Interviewer: The target is a bacterial dihydrolipoamide acyltransferase, possibly just one domain of it: MATEIRIPKLGMSATEMTLVEWMFGDGEEVAKGDVIYTVETDKSTTEIEAQASGTIHPTGEEGKVYKVGDLIGTID

The starting binder is an antibody Fv: VH: QVQLVQSGGEVKKPGASVKVSCKASGYTFTRNLISWVRQAPGQGLEWMGWIRTYSGSTKYAQKVQGRVSMTIDTHTSTANMELRSLRSDDTAVYYCAKPGDNGRRTALYDAMGVWGQGTTVTVSS VL: DVVMTQSPLSLPVTLGQPASISCRSSQSLEDELGLTLLSWFQQRPGQSPRRLIYKLSNRDSGVPDRFSGSGSGTDFTLKISRVEAEDVGVYYCMQTLQGTPTFGGGTKVEIK

The predicted pose of the binder on its target:
């Protein structure tokens, strides 16, 4: 039932990126298409949208480097 | 009606501090972004930093890093910017601004869609 | 930091004629999703800035359609198709690519 929030594949060859900032706190309601977090590569900061509507539960830490596919939260 | 209303102008001496307030109304303050921009007399716009009103997370321009603090008060829906160790070249009009509601209240691409009226800070001996 | 360079610094125009303002960035303003993170602002004499354009070419609500933004990569243009008296002021571009906005130096539009 929960939608997983995973670090996305961006661009052609990026395999890691920094989770910069969450736009919502734990237990808040989000709508599909809301910007819910930002990630940073060497070149830019990219805003990532919610893939589902529901209650968000961020678990990824701001400032930490993650690999593509790493679980960083859920939307119930 | 969405509004950002700023505190009144101030005259300060070098070495002092100034605190500019920005009171928000007509929207949900706590899930938003406040940016601060200044403009010296006859000069262009200079970004100073932003603050996320839900988390208190900040980012400051390198030029003012170490001298600036941005805070929020959710009870009064007010953002504050304090600039310390004032110099004469800090004389400027200081603006607060928020996203324009073009879909996302916190999105950086929508930043600075709505502006306060400005607060004149004069630093002179 | 991304440096934004505007030209010209001053642009005298005749009412009813087109005007064009250039903005160049020190690096591409395209993010990993292909969005171009460039905005344009107008500041009329004695007023706060007003945003005209965001994400390269999207007009804000209430902005007349005589204003248009275009460009790609590092080279951007704000066009006013027919200048009106109320368009007098200083125009600024701004980038938000790095989460650290920077403004161009401004272009002053005056009626000659």
């Amino acid at each position: 039932m929960a939608t997983e929030i995973r670090i996305p594949k961006l661009g052609m060859s990026a395999t890691e990126m920094t989770l910069v900032e969450w736009m919502f706190g734990d237990g808040e309601e989000v709508a599909k298409g809301d910007v819910i977090y930002t990630v940073e590569t060497d070149k830019s900061t990219t805003e990532i949208e919610a893939q589902a509507s529901g209650t968000i539960h961020p678990t990824g830490e701001e400032g930490k480097v993650y690999k593509v596919g790493d679980l960083i939260g859920t939307i119930d | 009606q969405v509004q950002l209303v700023q505190s009144g102008g101030e005259v300060k001496k070098p070495g002092a501090s100034v605190k500019v307030s920005c009171k928000a109304s007509g929207y949900t303050f706590t899930r938003n972004l406040i940016s601060w921009v200044r403009q010296a007399p006859g000069q262009g716009l200079e970004w100073m930093g932003w603050i996320r009103t839900y988390s208190g997370s900040t980012k400051y321009a390198q030029k003012v890093q170490g001298r600036v603090s941005m805070t929020i008060d959710t009870h009064t829906s007010t953002a504050n910017m304090e600039l310390r160790s004032l110099r004469s070249d800090d004389t400027a009009v200081y603006y607060c601004a928020k996203p324009g509601d073009n879909g996302r209240r916190t999105a950086l691409y929508d930043a600075m869609g709505v502006w306060g009226q400005g607060t004149t800070v004069t630093v002179s001996s | 930091d991304v440096v934004m360079t505007q030209s010209p610094l001053s642009l005298p125009v005749t009412l009813g004629q087109p005007a064009s303002i250039s903005c160049r960035s020190s690096q591409s303003l395209e993010d990993e999703l292909g969005l171009t993170l460039l905005s344009w602002f107008q500041q009329r004499p004695g007023q706060s800035p007003r945003r005209l354009i965001y994400k390269l070419s999207n007009r804000d609500s209430g902005v007349p359609d005589r204003f248009s933004g275009s460009g790609s990569g590092t080279d951007f243009t704000l066009k006013i198709s027919r200048v009106e008296a109320e368009d007098v002021g200083v125009y600024y571009c701004m980038q938000t690519l790095q989460g650290t906005p920077t403004f161009g130096g401004g272009t002053k539009v005056e009626i000659k």

Numbering runs sequentially along each chain. Where does the antibody sit?

Designer: It spans strands and loops of the target. VH Arg31 and Arg52 form salt bridges with target Glu28 and Glu21, VH Tyr54 rests on Met23, Phe24 and Gly25, and CDR-H3 reaches Gly33 and Glu47. VL Glu32 and Leu33 lie against target Leu10, while VL Leu97 pairs its backbone with Thr45. All the structures and binding effects here come from computation, with no measurement behind them.

Interviewer: What does VL D31T do?

Designer: It is predicted to weaken binding. Asp31, in CDR-L1, only grazes target Ser44, yet with threonine the complex cannot be modelled reliably. So faint a contact does not explain the result.

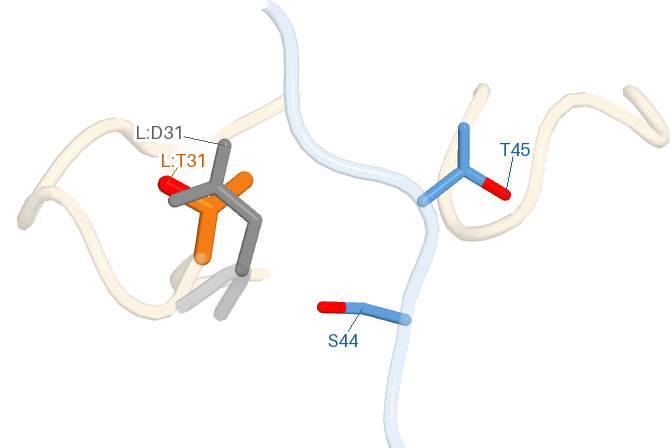
VL D31T near target Ser44 and Thr45, with the old side chain gray, the new one orange and target residues blue. Only one of the repeated predictions is pictured each time, with dashes for its possible hydrogen bonds; the text counts only contacts that most of the models share.

Interviewer: How about VH Y54M with VL E32H?

Designer: The pair is predicted to destabilize the complex. It replaces the CDR-H2 ring on target Met23 and Phe24, and the CDR-L1 glutamate that hydrogen-bonds to Thr41. No dependable binding arrangement emerges, and either mutation could be responsible.

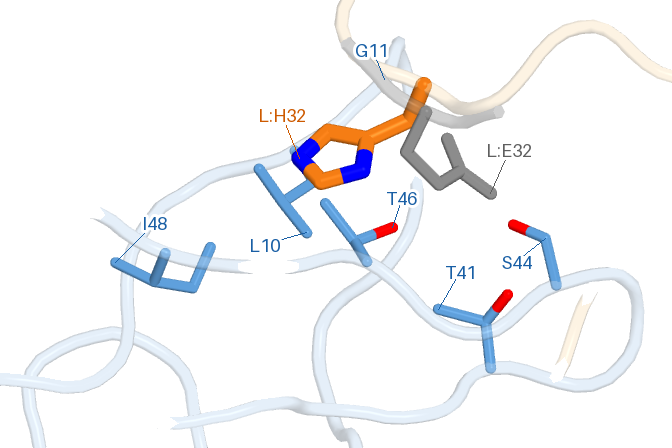
VL E32H near target Leu10, Thr41 and Thr46, with the candidate overlaid on the parent's pose.

Interviewer: And VH W50F with VH Y54F?

Designer: Predicted binding is essentially unchanged. In CDR-H2, Trp50 barely reaches target Glu21, and Phe50 has no lasting contact. Phe54 keeps the packing on Met23 and Phe24, which suggests that this needs no hydroxyl. The parent sequence stays.

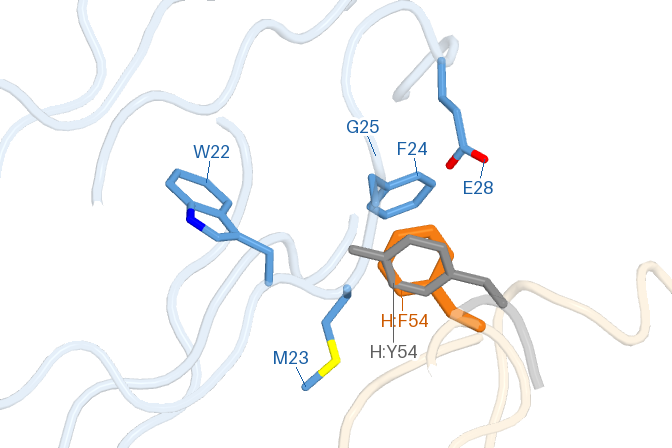
VH Y54F beside target Met23, Phe24 and Gly25.

Interviewer: What happens with VH R52M?

Designer: This mutation is predicted to weaken binding. Arg52 lies against target Met23 and pairs its positive charge with Glu21. Methionine is long but neutral, and the candidate's placement becomes uncertain, plausibly because the salt bridge is gone.

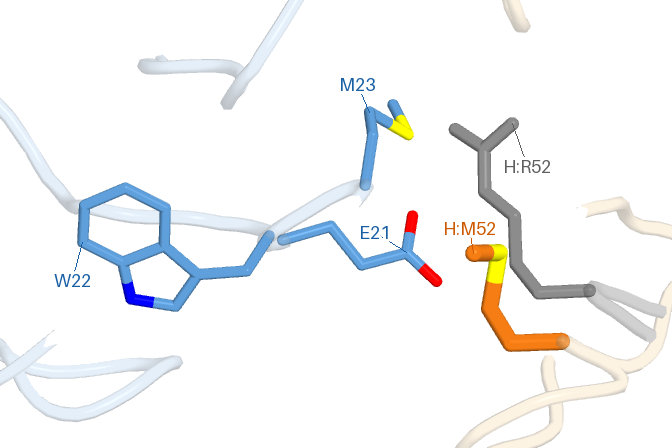
VH R52M beside target Glu21, Trp22 and Met23.

Interviewer: What about VH T106W with VL Q98L?

Designer: They make no clear difference to predicted stability. In CDR-H3, Trp106 covers target Met23 and Phe24, where threonine only brushed Met23. In CDR-L3, Leu98 rests on Ser44, replacing glutamine's faint contacts with Lys43 and Thr45. The extra packing brings no net gain, so neither is kept.

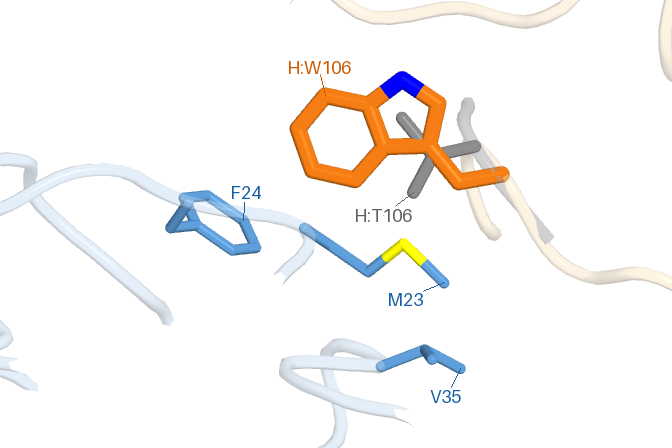
VH T106W near target Met23, Phe24 and Val35.

Interviewer: How does VH G103E with VL L97I fare?

Designer: This candidate is predicted to stabilize the complex and becomes the parent sequence. VH position 103 has no steady target contact either way, and VL Ile97 keeps leucine's packing on target Ser44 and backbone bond to Thr45. The differences lie elsewhere: VH Arg105 engages target Met23 and Phe24, and VH Ala107 meets Glu47, while VH Arg31 loses its salt bridge and Tyr54 leaves Phe24 and Gly25. CDR-H3 may settle differently, but neither mutation can be credited alone.

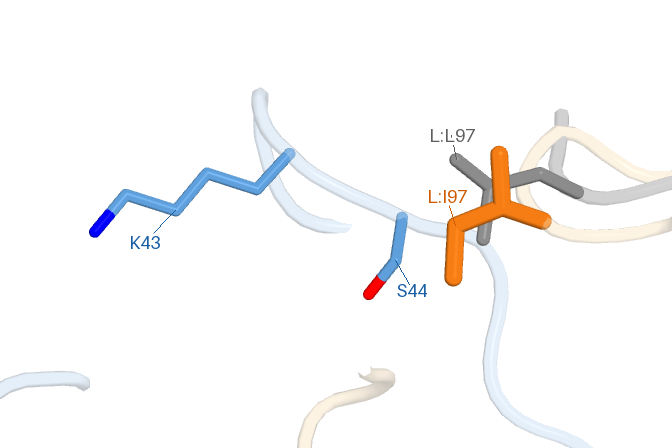
VL L97I beside target Lys43 and Ser44.

Interviewer: And VH Y54L with VH R104I?

Designer: Together they are predicted to weaken binding. Leu54 gives up the ring's contact with target Met23 and only skims Glu28. Ile104 retains just a trace of arginine's already light contact with the Lys32 to Asp34 loop. VH Ala107 also leaves target Glu47, and VL Leu33 leaves Leu10, so the loss may be spread across the interface.

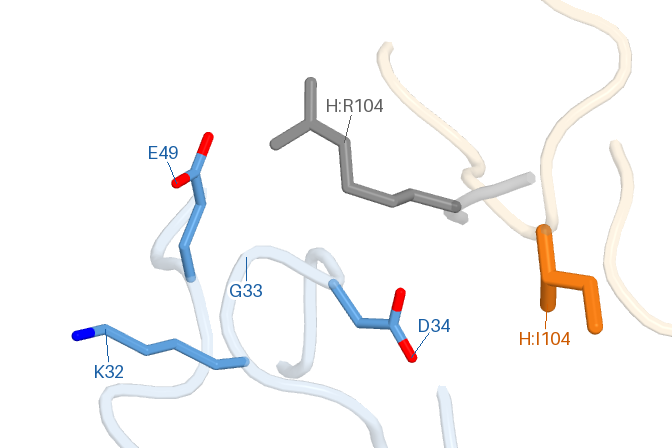
VH R104I near target Lys32, Gly33, Asp34 and Glu49.

Interviewer: What comes of VH A107I with VL E32F?

Designer: Predicted binding holds about level, and the parent sequence stands. Where alanine packed against target Glu47, Ile107 bonds to it through the backbone. Phe32 stays on Leu10 and Thr41 and adds Met12, but cannot make glutamate's hydrogen bond to Thr41. Gains and losses may cancel.

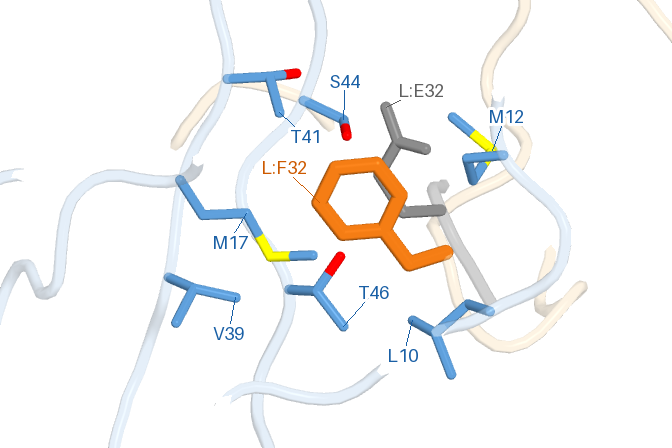
VL E32F among target Leu10, Met12 and Thr41.

Interviewer: What does VH R52P do?

Designer: It is predicted to destabilize the complex severely, and no trustworthy pose is found. Proline cannot supply the salt bridge to target Glu21 or arginine's reach to Met23. Its rigid backbone may also distort CDR-H2, which could explain why it fares worse than methionine.

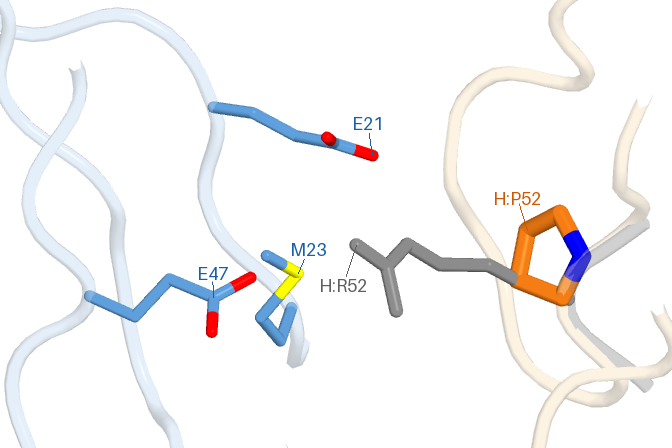
VH R52P near target Glu21, Met23 and Glu47, with the candidate overlaid on the parent's pose.

Interviewer: And VH A107R?

Designer: Predicted stability hardly moves, so alanine stays. Arg107 adds a salt bridge to target Glu21 and a backbone bond to Glu47. The cost of pulling charged groups out of water may offset the gain.

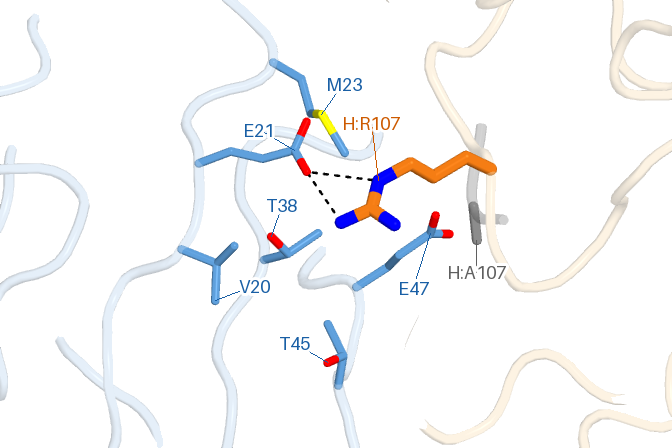
VH A107R near target Glu21, Met23 and Glu47, with the parent overlaid on the new pose.

Interviewer: How about VH R104V with VH A107G?

Designer: Again the prediction is little changed, and neither is kept. Val104 lets go of the target loop that arginine grazed, and Gly107 scarcely reaches Glu47. VH Thr106 now engages target Glu47 and VH Leu108 meets Thr45, perhaps compensating.

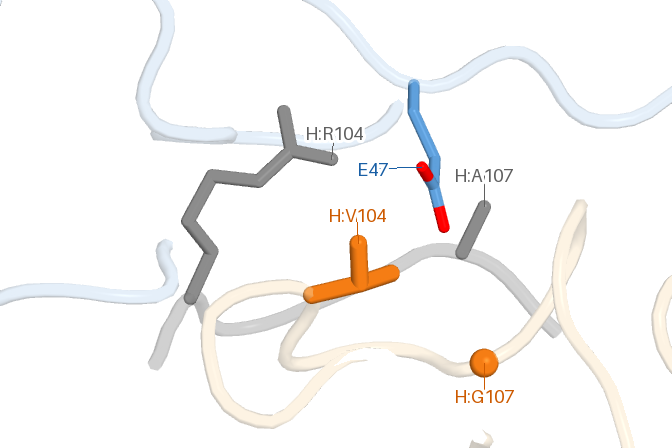
VH R104V and A107G with target Glu47, the parent overlaid on the new pose.

Interviewer: What about VL E32L?

Designer: Leucine is predicted to strengthen binding and joins the parent sequence. Glutamate lay on target Leu10 and hydrogen-bonded to Thr41. Leu32 packs against Leu10, Met17 and Thr46, with a backbone bond to Thr46. This largely nonpolar patch probably suits a compact hydrocarbon better than a charge.

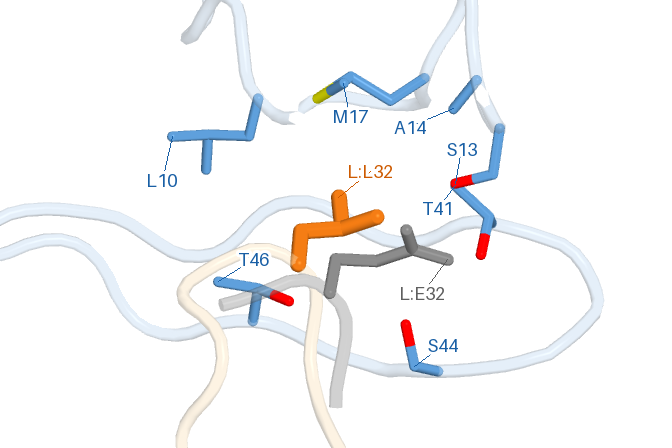
VL E32L among target Leu10, Met17, Thr41 and Thr46.

Interviewer: And VL L32H with VL G99K?

Designer: That combination is predicted to destabilize the complex. His32 restores a hydrogen bond to target Thr41 but loses the packing on Met17 and Thr46. In CDR-L3, Lys99 reaches Val20, whereas glycine only brushed Thr45. Lost nonpolar packing is a plausible cause, though lysine may contribute.

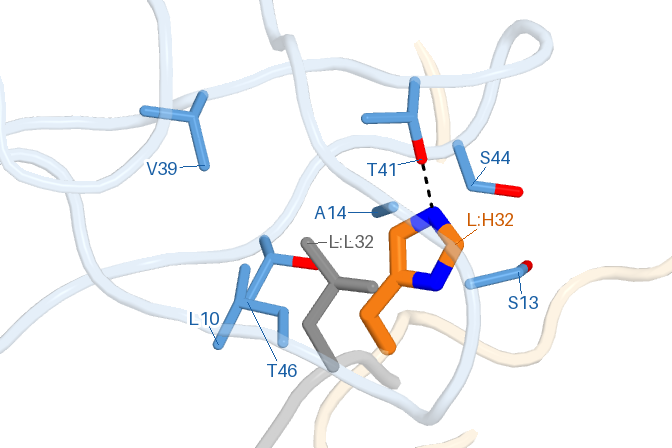
VL L32H near target Leu10, Thr41 and Thr46.

Interviewer: How does VH R52L with VH A107L turn out?

Designer: Predicted binding stays about the same, and so does the parent sequence. Leu52 still touches target Glu21 but loses the salt bridge and Met23. Leu107 extends to both residues and bonds to Glu47 through its backbone. It may be filling in for arginine, so that salt bridge appears dispensable in some settings.

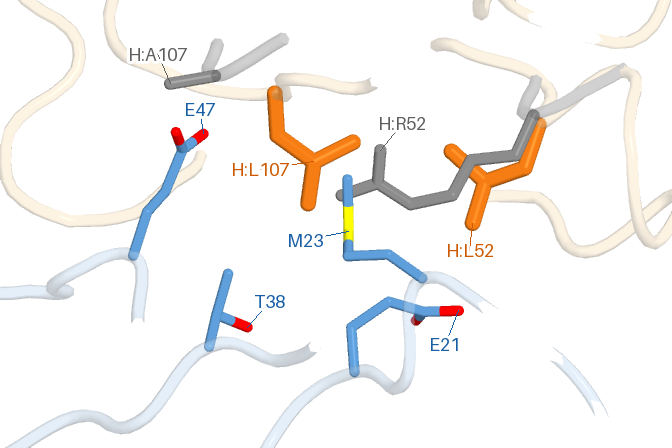
VH A107L and R52L near target Glu21, Met23 and Glu47, with the parent overlaid on the new pose.

Interviewer: What does VH Y54F do by itself?

Designer: Here it is predicted to stabilize the complex, and it is carried forward. Both rings rest on target Met23, and VL Asp31 loses a contact with Thr46, so the contacts don't explain the gain. Shedding a polar hydroxyl beside methionine may help. Its earlier neutral result came with W50F and a different parent sequence.

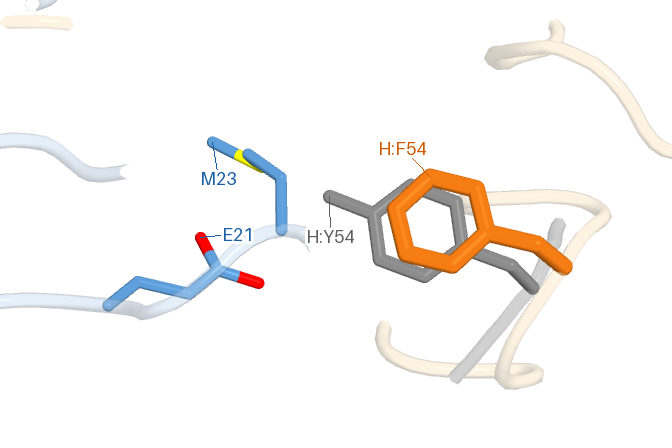
VH Y54F beside target Glu21 and Met23.

Interviewer: And VH R104M with VH R105Y?

Designer: They are predicted to weaken binding. Met104, like arginine, makes only slight contact. Arg105, however, bonded to the backbone of target Met23, lay on Phe24, formed a salt bridge with Glu28 and made backbone bonds with Asp34 and Val35. Tyr105 merely packs on those last two. VH Arg31 takes over some contacts, but losing this network probably hurts, as may removing positive charge near an acidic surface.

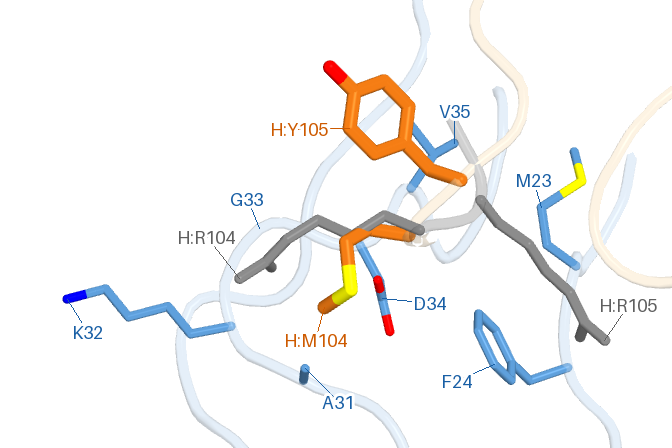
VH R105Y and R104M near target Met23, Phe24, Asp34 and Val35.

Interviewer: What about VH A107F with VH Y109S?

Designer: This pair is predicted to strengthen binding, and both enter the parent sequence. Alanine touched only target Glu47, while Phe107 spans Met23, Thr38 and Glu47, with a backbone bond to Glu47. Ser109 also hydrogen-bonds to Glu47, where tyrosine no longer had steady contact. A broad ring and a small donor seem to suit this strand surface, although their shares cannot be separated.

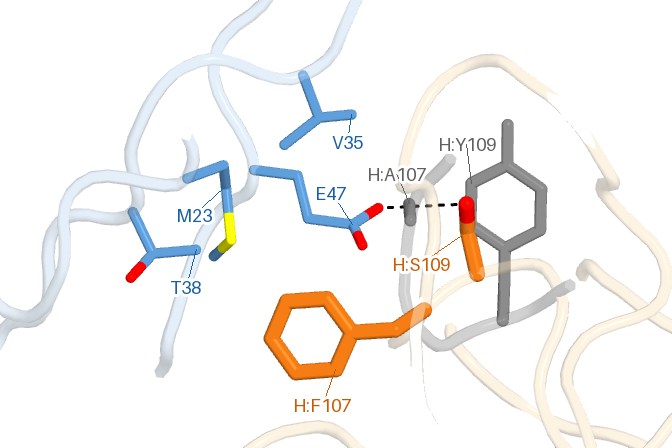
VH A107F and Y109S near target Met23, Thr38 and Glu47.

Interviewer: Which design comes out best overall?

Designer: That one, carrying VH Y54F, G103E, A107F and Y109S with VL E32L and L97I. Its interface is confidently modelled, and it is predicted to bind much more strongly than the starting antibody: VH: QVQLVQSGGEVKKPGASVKVSCKASGYTFTRNLISWVRQAPGQGLEWMGWIRTFSGSTKYAQKVQGRVSMTIDTHTSTANMELRSLRSDDTAVYYCAKPGDNERRTFLSDAMGVWGQGTTVTVSS VL: DVVMTQSPLSLPVTLGQPASISCRSSQSLEDLLGLTLLSWFQQRPGQSPRRLIYKLSNRDSGVPDRFSGSGSGTDFTLKISRVEAEDVGVYYCMQTIQGTPTFGGGTKVEIK

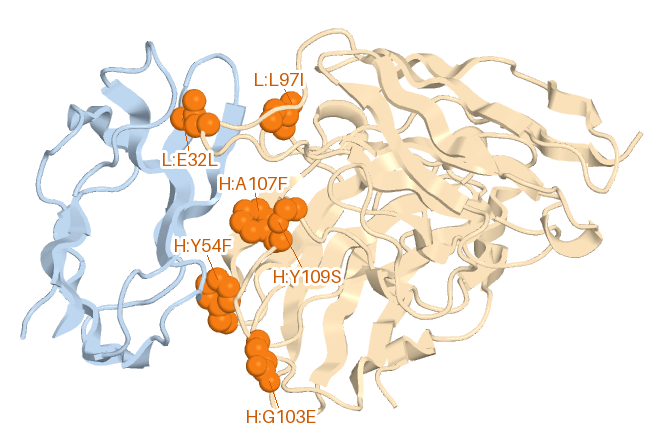
The final complex, with the target pale blue, the binder pale orange and side chains that differ from the start as orange spheres.

Interviewer: What does this target want from a binder?

Designer: The predictions favor nonpolar cover on two patches: leucines at VL 32 and 33 around target Leu10, Met17 and Thr46, and phenylalanine at VH 54 on Met23. They also favor VH Phe107 together with Ser109, covering Met23 and Thr38 and hydrogen-bonding to Glu47. Around these sit polar anchors worth keeping: VH Arg52 at target Glu21, VH Arg105 at the Met23 backbone, and the backbone pairing of VL Ile97 with Thr45.

They disfavor proline at VH 52, methionine there without other changes, and threonine at VL 31. Histidine at VL 32 and loss of the ring at VH 54 also look risky, though both appear only alongside other mutations. An added salt bridge or extra bulk does not by itself guarantee stronger predicted binding.